Student: The target is a PilZ domain-containing protein from Thalassobacillus.

Target sequence: MYYRRNEAFRYSFEPNLAAKFIANTSEQTKGELHILDISLHGMKVNLPAHPYQKGDKIFIQFMLVNQQFDVDGEIVWLKPLGKKVQAGVQLSTTESVRKQLVDQLKVYAKKKNDSAG

Starting nanobody, numbered sequentially along its chain: QVQLQESGGGLVQAGGSLRLSCAASGSITIYGPVTWYRQAPGKQREWVATMAVFEPETYASSVEGRFTLSRDNAKNTVYLQMNSLKPEDTAVYYCNLRRNNVDYWGQGTQVTVSS

Predicted starting complex, target first:
Amino acid sequence: MYYRRNEAFRYSFEPNLAAKFIANTSEQTKGELHILDISLHGMKVNLPAHPYQKGDKIFIQFMLVNQQFDVDGEIVWLKPLGKKVQAGVQLSTTESVRKQLVDQLKVYAKKKNDSAG
Amino acid sequence: QVQLQESGGGLVQAGGSLRLSCAASGSITIYGPVTWYRQAPGKQREWVATMAVFEPETYASSVEGRFTLSRDNAKNTVYLQMNSLKPEDTAVYYCNLRRNNVDYWGQGTQVTVSS
């Protein structure tokens, strides 16, 4: 886990974390994405290729250790990378969900560190 | 915060149709699971139908074949199309969103089916 300015919480997944999603495109695009990193208010993700737009709403479901998270978000930037699209997602979470997220990320990081050791 | 608003209820003769709407406002989408319940006077709230995210929709046996769920992403709205209505369908209908073990409910919409 990496802290910047004591006020920020941010975790980078290695390997990237698989998740399920549905986006508000005209075709109701859904499938699997990979989360590259997550903070209390945002994610960087790799999406399967599709003509997404800034402002598109997205629902993302992922598992950390023993807890499923269901988060709503909005695409705020896009970077096409050929067969995939990298995107920034601004998350709409409650304080309770953010606390649970921090707790589960700490457990996840500890388990990963123990396995690497 | 999340606000859910049901609408589309009313009085209809047996055999008629109504379409209920569940619209979400604020920052939450209706792309997660959405469930309809109904409650008749003096009875417990009963499950009617669930619009799943990654699985097919499911319906209570009493409404299967007559009720159909759909979603309009642009309006952030889930619909319950109710056909072949019976007096037994008379109830207040509620939509429910569940996120991370928190339930969000609308205020309900009255459906009355006359014989």

Tutor: Every structure and binding outcome here is a computed prediction, and nothing is measured in the lab.

Student: The first trial changes the binder's CDR1 with T29S. What happens?

Tutor: It is expected to make little difference, so the starting design remains the baseline, the best so far. T29 rests against target D72 and hydrogen bonds to it through both backbone and side chain. Serine keeps a hydroxyl and a hydrogen bond to D72, which may be enough.

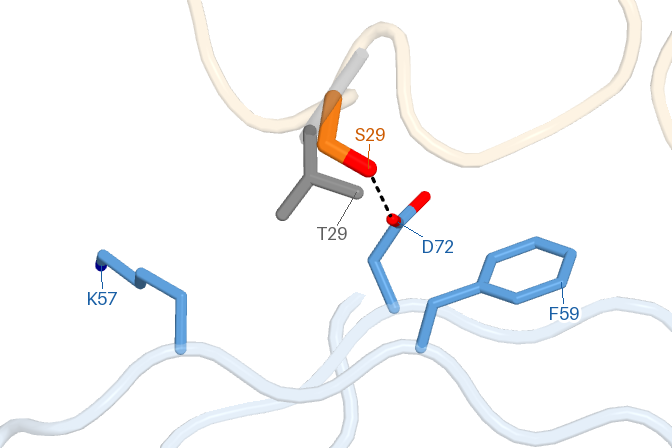
T29S is shown with target K57, F59 and D72, with the old side chain gray, the new one orange and target residues blue. In every panel, a dashed line is a polar contact in that particular model; the description keeps to bonds found in a majority of the models.

Student: What about Y31S, in the same loop?

Tutor: Predicted binding stays about level, and the change is not kept. The tyrosine lies against target I22, N24, K57 and F59, whereas serine only grazes I22, N24 and F59. Binder P33 comes to rest on F59, perhaps making up for the missing ring.

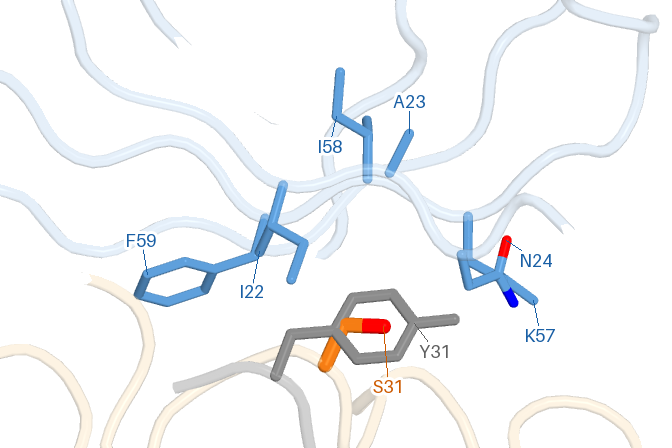
Y31S is shown with target I22, N24, K57 and F59.

Student: And I28F, also in CDR1?

Tutor: It is expected neither to help nor to hurt, so isoleucine stays. Both side chains merely brush target D72, and the larger ring finds no new partner.

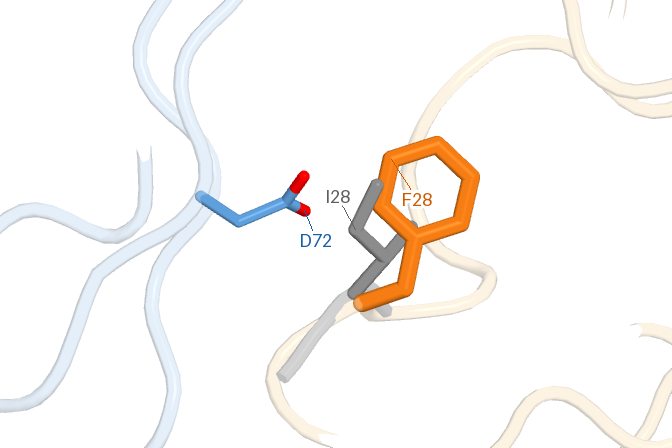
I28F is shown with target D72.

Student: How does N100E in CDR3 fare?

Tutor: It is expected to hurt, and is dropped. N100 hydrogen bonds to the backbone of target D70 and touches V97 on a target helix. Glutamate keeps only the V97 contact. Unlike an amide, a carboxylate cannot donate a hydrogen bond, which may explain the loss.

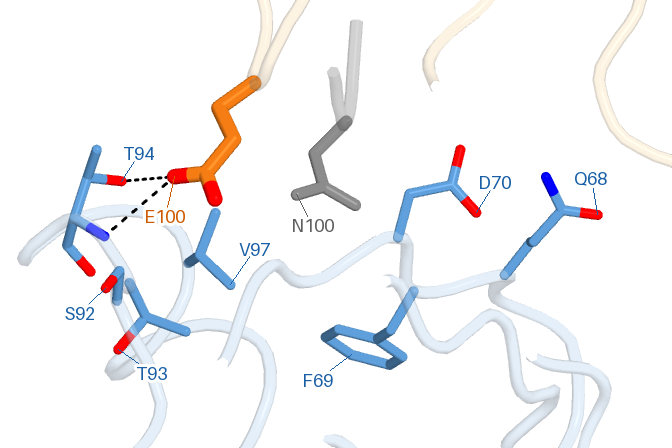
N100E is shown with target F69, D70 and V97.

Student: What does V53I do in CDR2?

Tutor: The prediction hardly moves, and the baseline stands. Either side chain sits against target F59. A backbone hydrogen bond to target K30 disappears while binder R99 gains one to the backbone of target D70, so the two may offset each other.

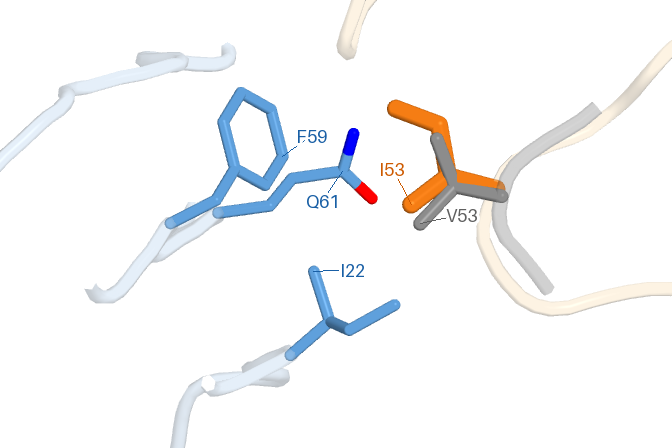
V53I is shown with target I22, F59 and Q61.

Student: Suppose T29S returns, together with N101R in CDR3?

Tutor: The pair is expected to help and becomes the baseline. N101 has no stable partner, but the longer arginine reaches target Q67. S29 holds both hydrogen bonds to target D72. Binder R99 now touches target D70 and bonds to its backbone, and binder F54 adds target I22, though some contacts with target N24 and Q28 go. Since T29S alone is neutral, I infer that R101 contributes, by itself or with the serine.

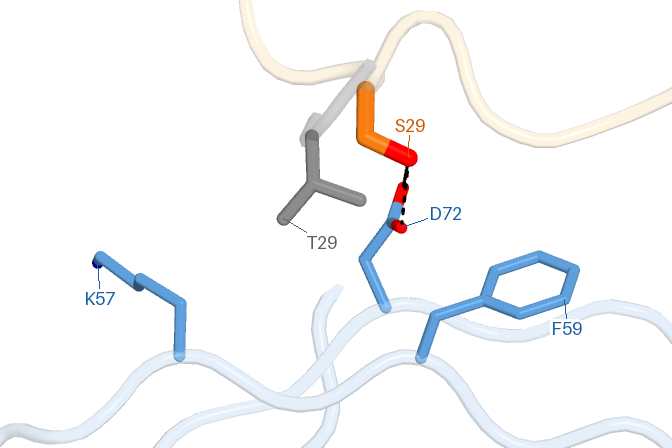
T29S is shown with target K57, F59 and D72.

Student: From that baseline, what comes of E57P in CDR2?

Tutor: No real effect is expected, and it is left out. Neither glutamate nor proline makes lasting contact with the target from this position.

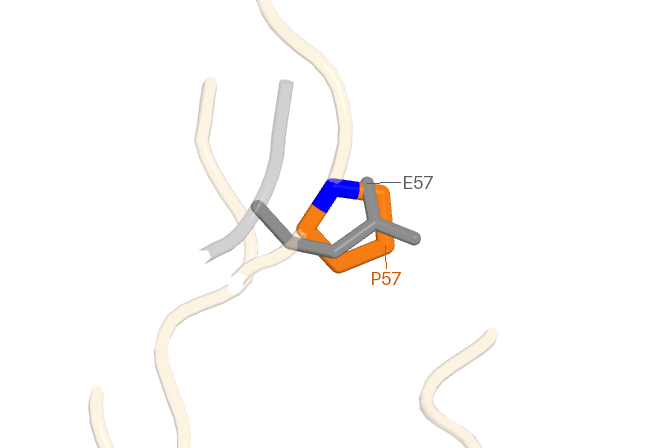
E57P is shown, with no target residue near enough to draw.

Student: What about I28G in CDR1 with A52K in CDR2?

Tutor: Together they are predicted to be neutral, so neither is carried forward. Binder position 28 still only skims target D72, and position 52 has no stable partner before or after. Binder R99 loses its contact with target F59 at no evident net cost.

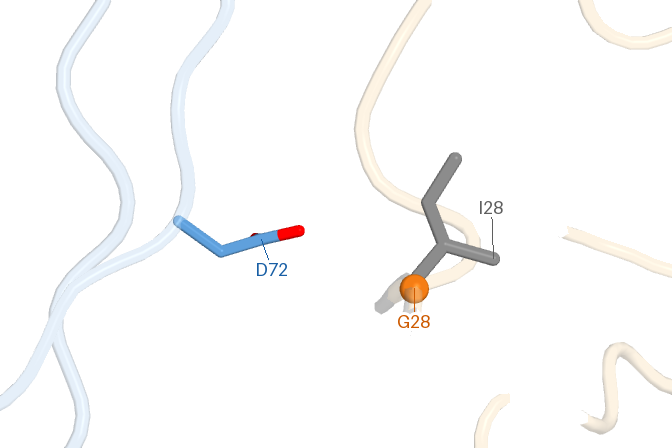
I28G is shown with target D72.

Student: Back in CDR1, how does Y31L compare?

Tutor: It is expected to bind about as well, and tyrosine stays. In this baseline Y31 touches target I22 and F59 and hydrogen bonds to Q28. Leucine instead nestles among target I22, A23, N24, K57 and I58. Binder P33 and V53 gain contacts while F54 and R99 lose some, so this looks like an even trade.

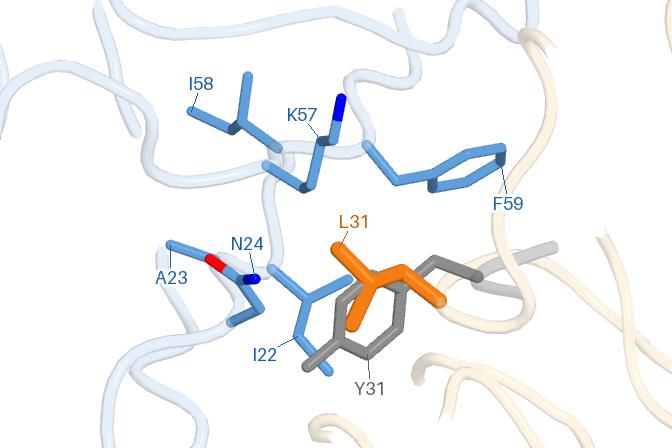
Y31L is shown with target I22, A23, N24, K57, I58 and F59, with the old binder laid onto the new pose.

Student: And S29K?

Tutor: That is expected to hurt badly, and is rejected. Lysine might seem a natural partner for acidic target D72, but it settles on nothing, and both of serine's hydrogen bonds vanish. Binder Y31 also loses target I22. A short side chain with suitable geometry seems to matter more here than opposite charge.

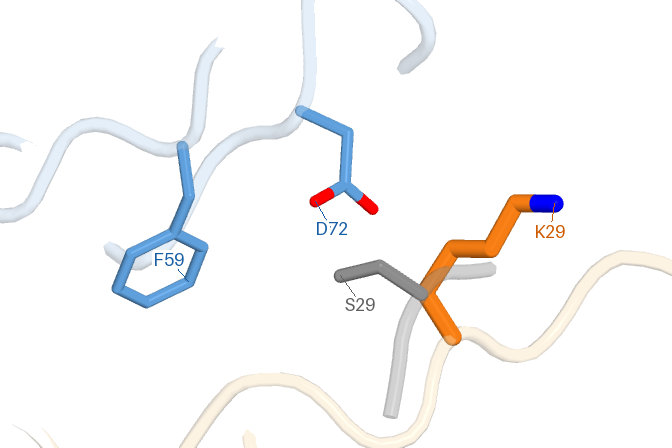
S29K is shown with target F59 and D72.

Student: What about S29W at the same position?

Tutor: Tryptophan is expected to hurt too, though less severely, so serine stays. It spreads over target N24, K57, I58, F59 and D72 and keeps the backbone hydrogen bond to D72, but the side-chain bond is gone. The added surface apparently cannot replace the small hydroxyl that serine and threonine share.

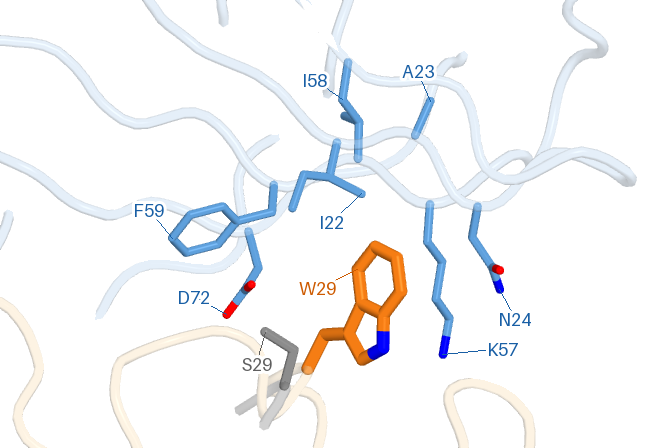
S29W is shown with target N24, K57, I58, F59 and D72.

Student: What follows from F54E in CDR2 with R101Q in CDR3?

Tutor: The pair is expected to hurt a great deal, and both are discarded. F54 covers target K20, F21, I22, F59 and Q61, a strand surface with much nonpolar character. Glutamate retains only K20, forming a salt bridge, while Q101 scarcely reaches target Q67. The binder shifts, and its R99 lets go of target D70. Losing the ring is a plausible cause, but the two changes cannot be separated.

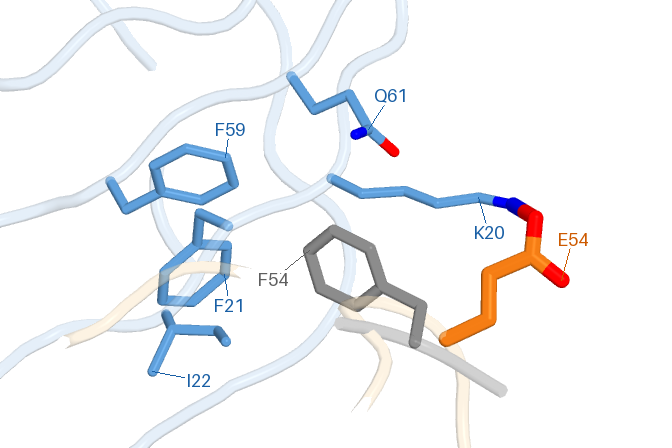
F54E is shown with target K20, F21, I22, F59 and Q61.

Student: How does I28V in CDR1 turn out?

Tutor: It is expected to hurt, so the baseline holds. Valine, like isoleucine, only grazes target D72. Binder R99 loses its hydrogen bond to the backbone of target D70, which might matter, but the local contacts do not explain why valine fares poorly when the trials with phenylalanine and glycine are neutral.

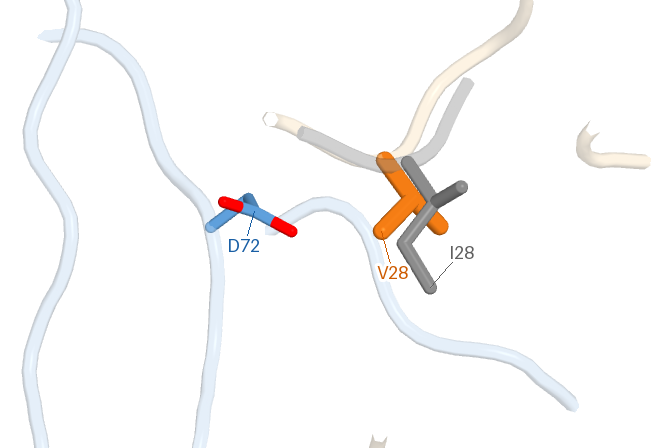
I28V is shown with target D72.

Student: What does R99T do in CDR3?

Tutor: This change is expected to hurt, and arginine stays. R99 lies against target F59 and D70, hydrogen bonds to the D70 backbone and forms a salt bridge with D72. Threonine offers just a hydrogen bond to D70. It probably lacks the reach and charge to engage both aspartates.

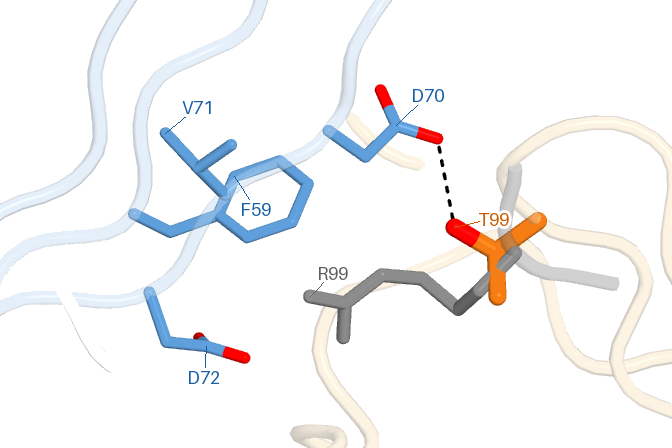
R99T is shown with target F59, D70, V71 and D72.

Student: And F54W combined with R99P?

Tutor: They are expected to hurt severely, and neither is kept. Tryptophan preserves contact with target K20, F21, I22 and Q61 and adds a hydrogen bond to Q61, though it leaves F59. Proline loses everything R99 does at the interface. I suspect the proline, given the R99T result, but F54W is not tried alone and its own effect is unknown.

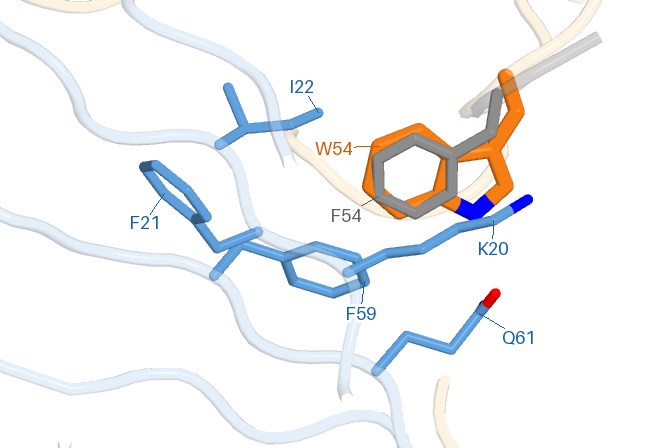
F54W is shown with target K20, F21, I22, F59 and Q61.

Student: What about R99L by itself?

Tutor: Leucine is expected to hurt greatly, so it is set aside. It touches target D70, but the hydrogen bond and the D72 salt bridge are lost, and binder F54 comes away from target F59. A nonpolar side chain seems poorly suited to these acidic residues, which may be why threonine, with its hydrogen bond, costs less.

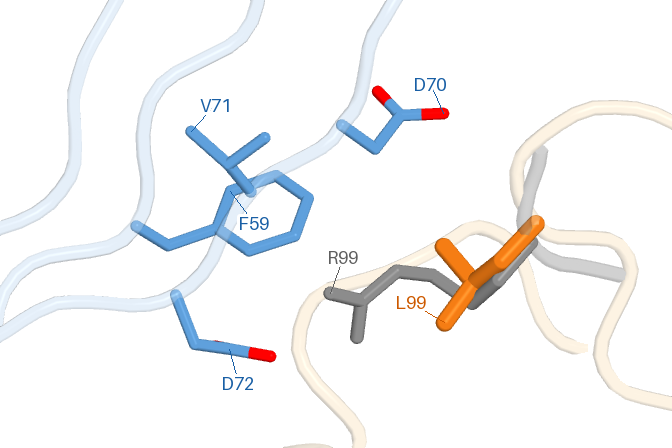
R99L is shown with target F59, D70, V71 and D72.

Student: What happens with P33K in CDR1?

Tutor: It is expected to help, and it joins the baseline. Neither proline nor lysine has a lasting target contact here, and binder R99 even loses touch with target F59, so the contacts do not explain the gain. Altered loop flexibility or longer-range attraction to the target's aspartates is possible, but both are guesses.

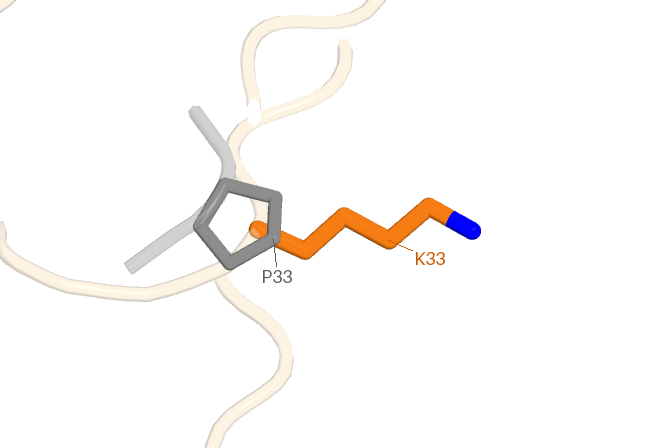
P33K is shown, with no target residue near enough to draw.

Student: Which design is best overall?

Tutor: The one carrying T29S, P33K and N101R. It is predicted to bind far better than the starting nanobody, and its interface is modelled with confidence.

Final sequence: QVQLQESGGGLVQAGGSLRLSCAASGSISIYGKVTWYRQAPGKQREWVATMAVFEPETYASSVEGRFTLSRDNAKNTVYLQMNSLKPEDTAVYYCNLRRNRVDYWGQGTQVTVSS

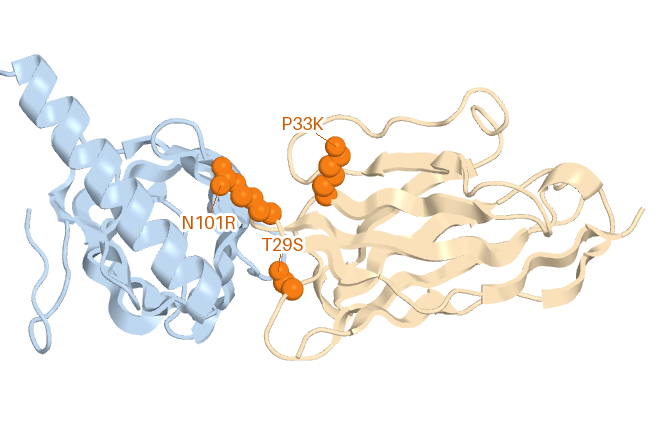
The final complex is shown with the target pale blue, the binder pale orange and the side chains that differ from the start as orange spheres.

Student: So what does this target want from a binder?

Tutor: The predictions favor polar partners for the target strand carrying D70 and D72. On the binder, that means a small hydroxyl side chain, serine or threonine, at 29, an arginine at 99 to span both aspartates, and an asparagine at 100 to bond to the D70 backbone.

They also appear to favor nonpolar cover for target F21, I22 and F59, supplied by binder F54 with help from Y31 and V53, although position 54 is only ever changed alongside another. The favored design has arginine at 101, reaching target Q67, and lysine at 33, whose benefit is unexplained. Binder positions 31, 53 and 57 tolerate the replacements tried.

The predictions argue against long or bulky side chains at binder position 29, shorter uncharged ones at 99, glutamate at 100, valine at 28, and F54E paired with R101Q. Extra contact surface or a seemingly complementary charge is not expected to pay when it costs the hydrogen bonds to target D70 and D72.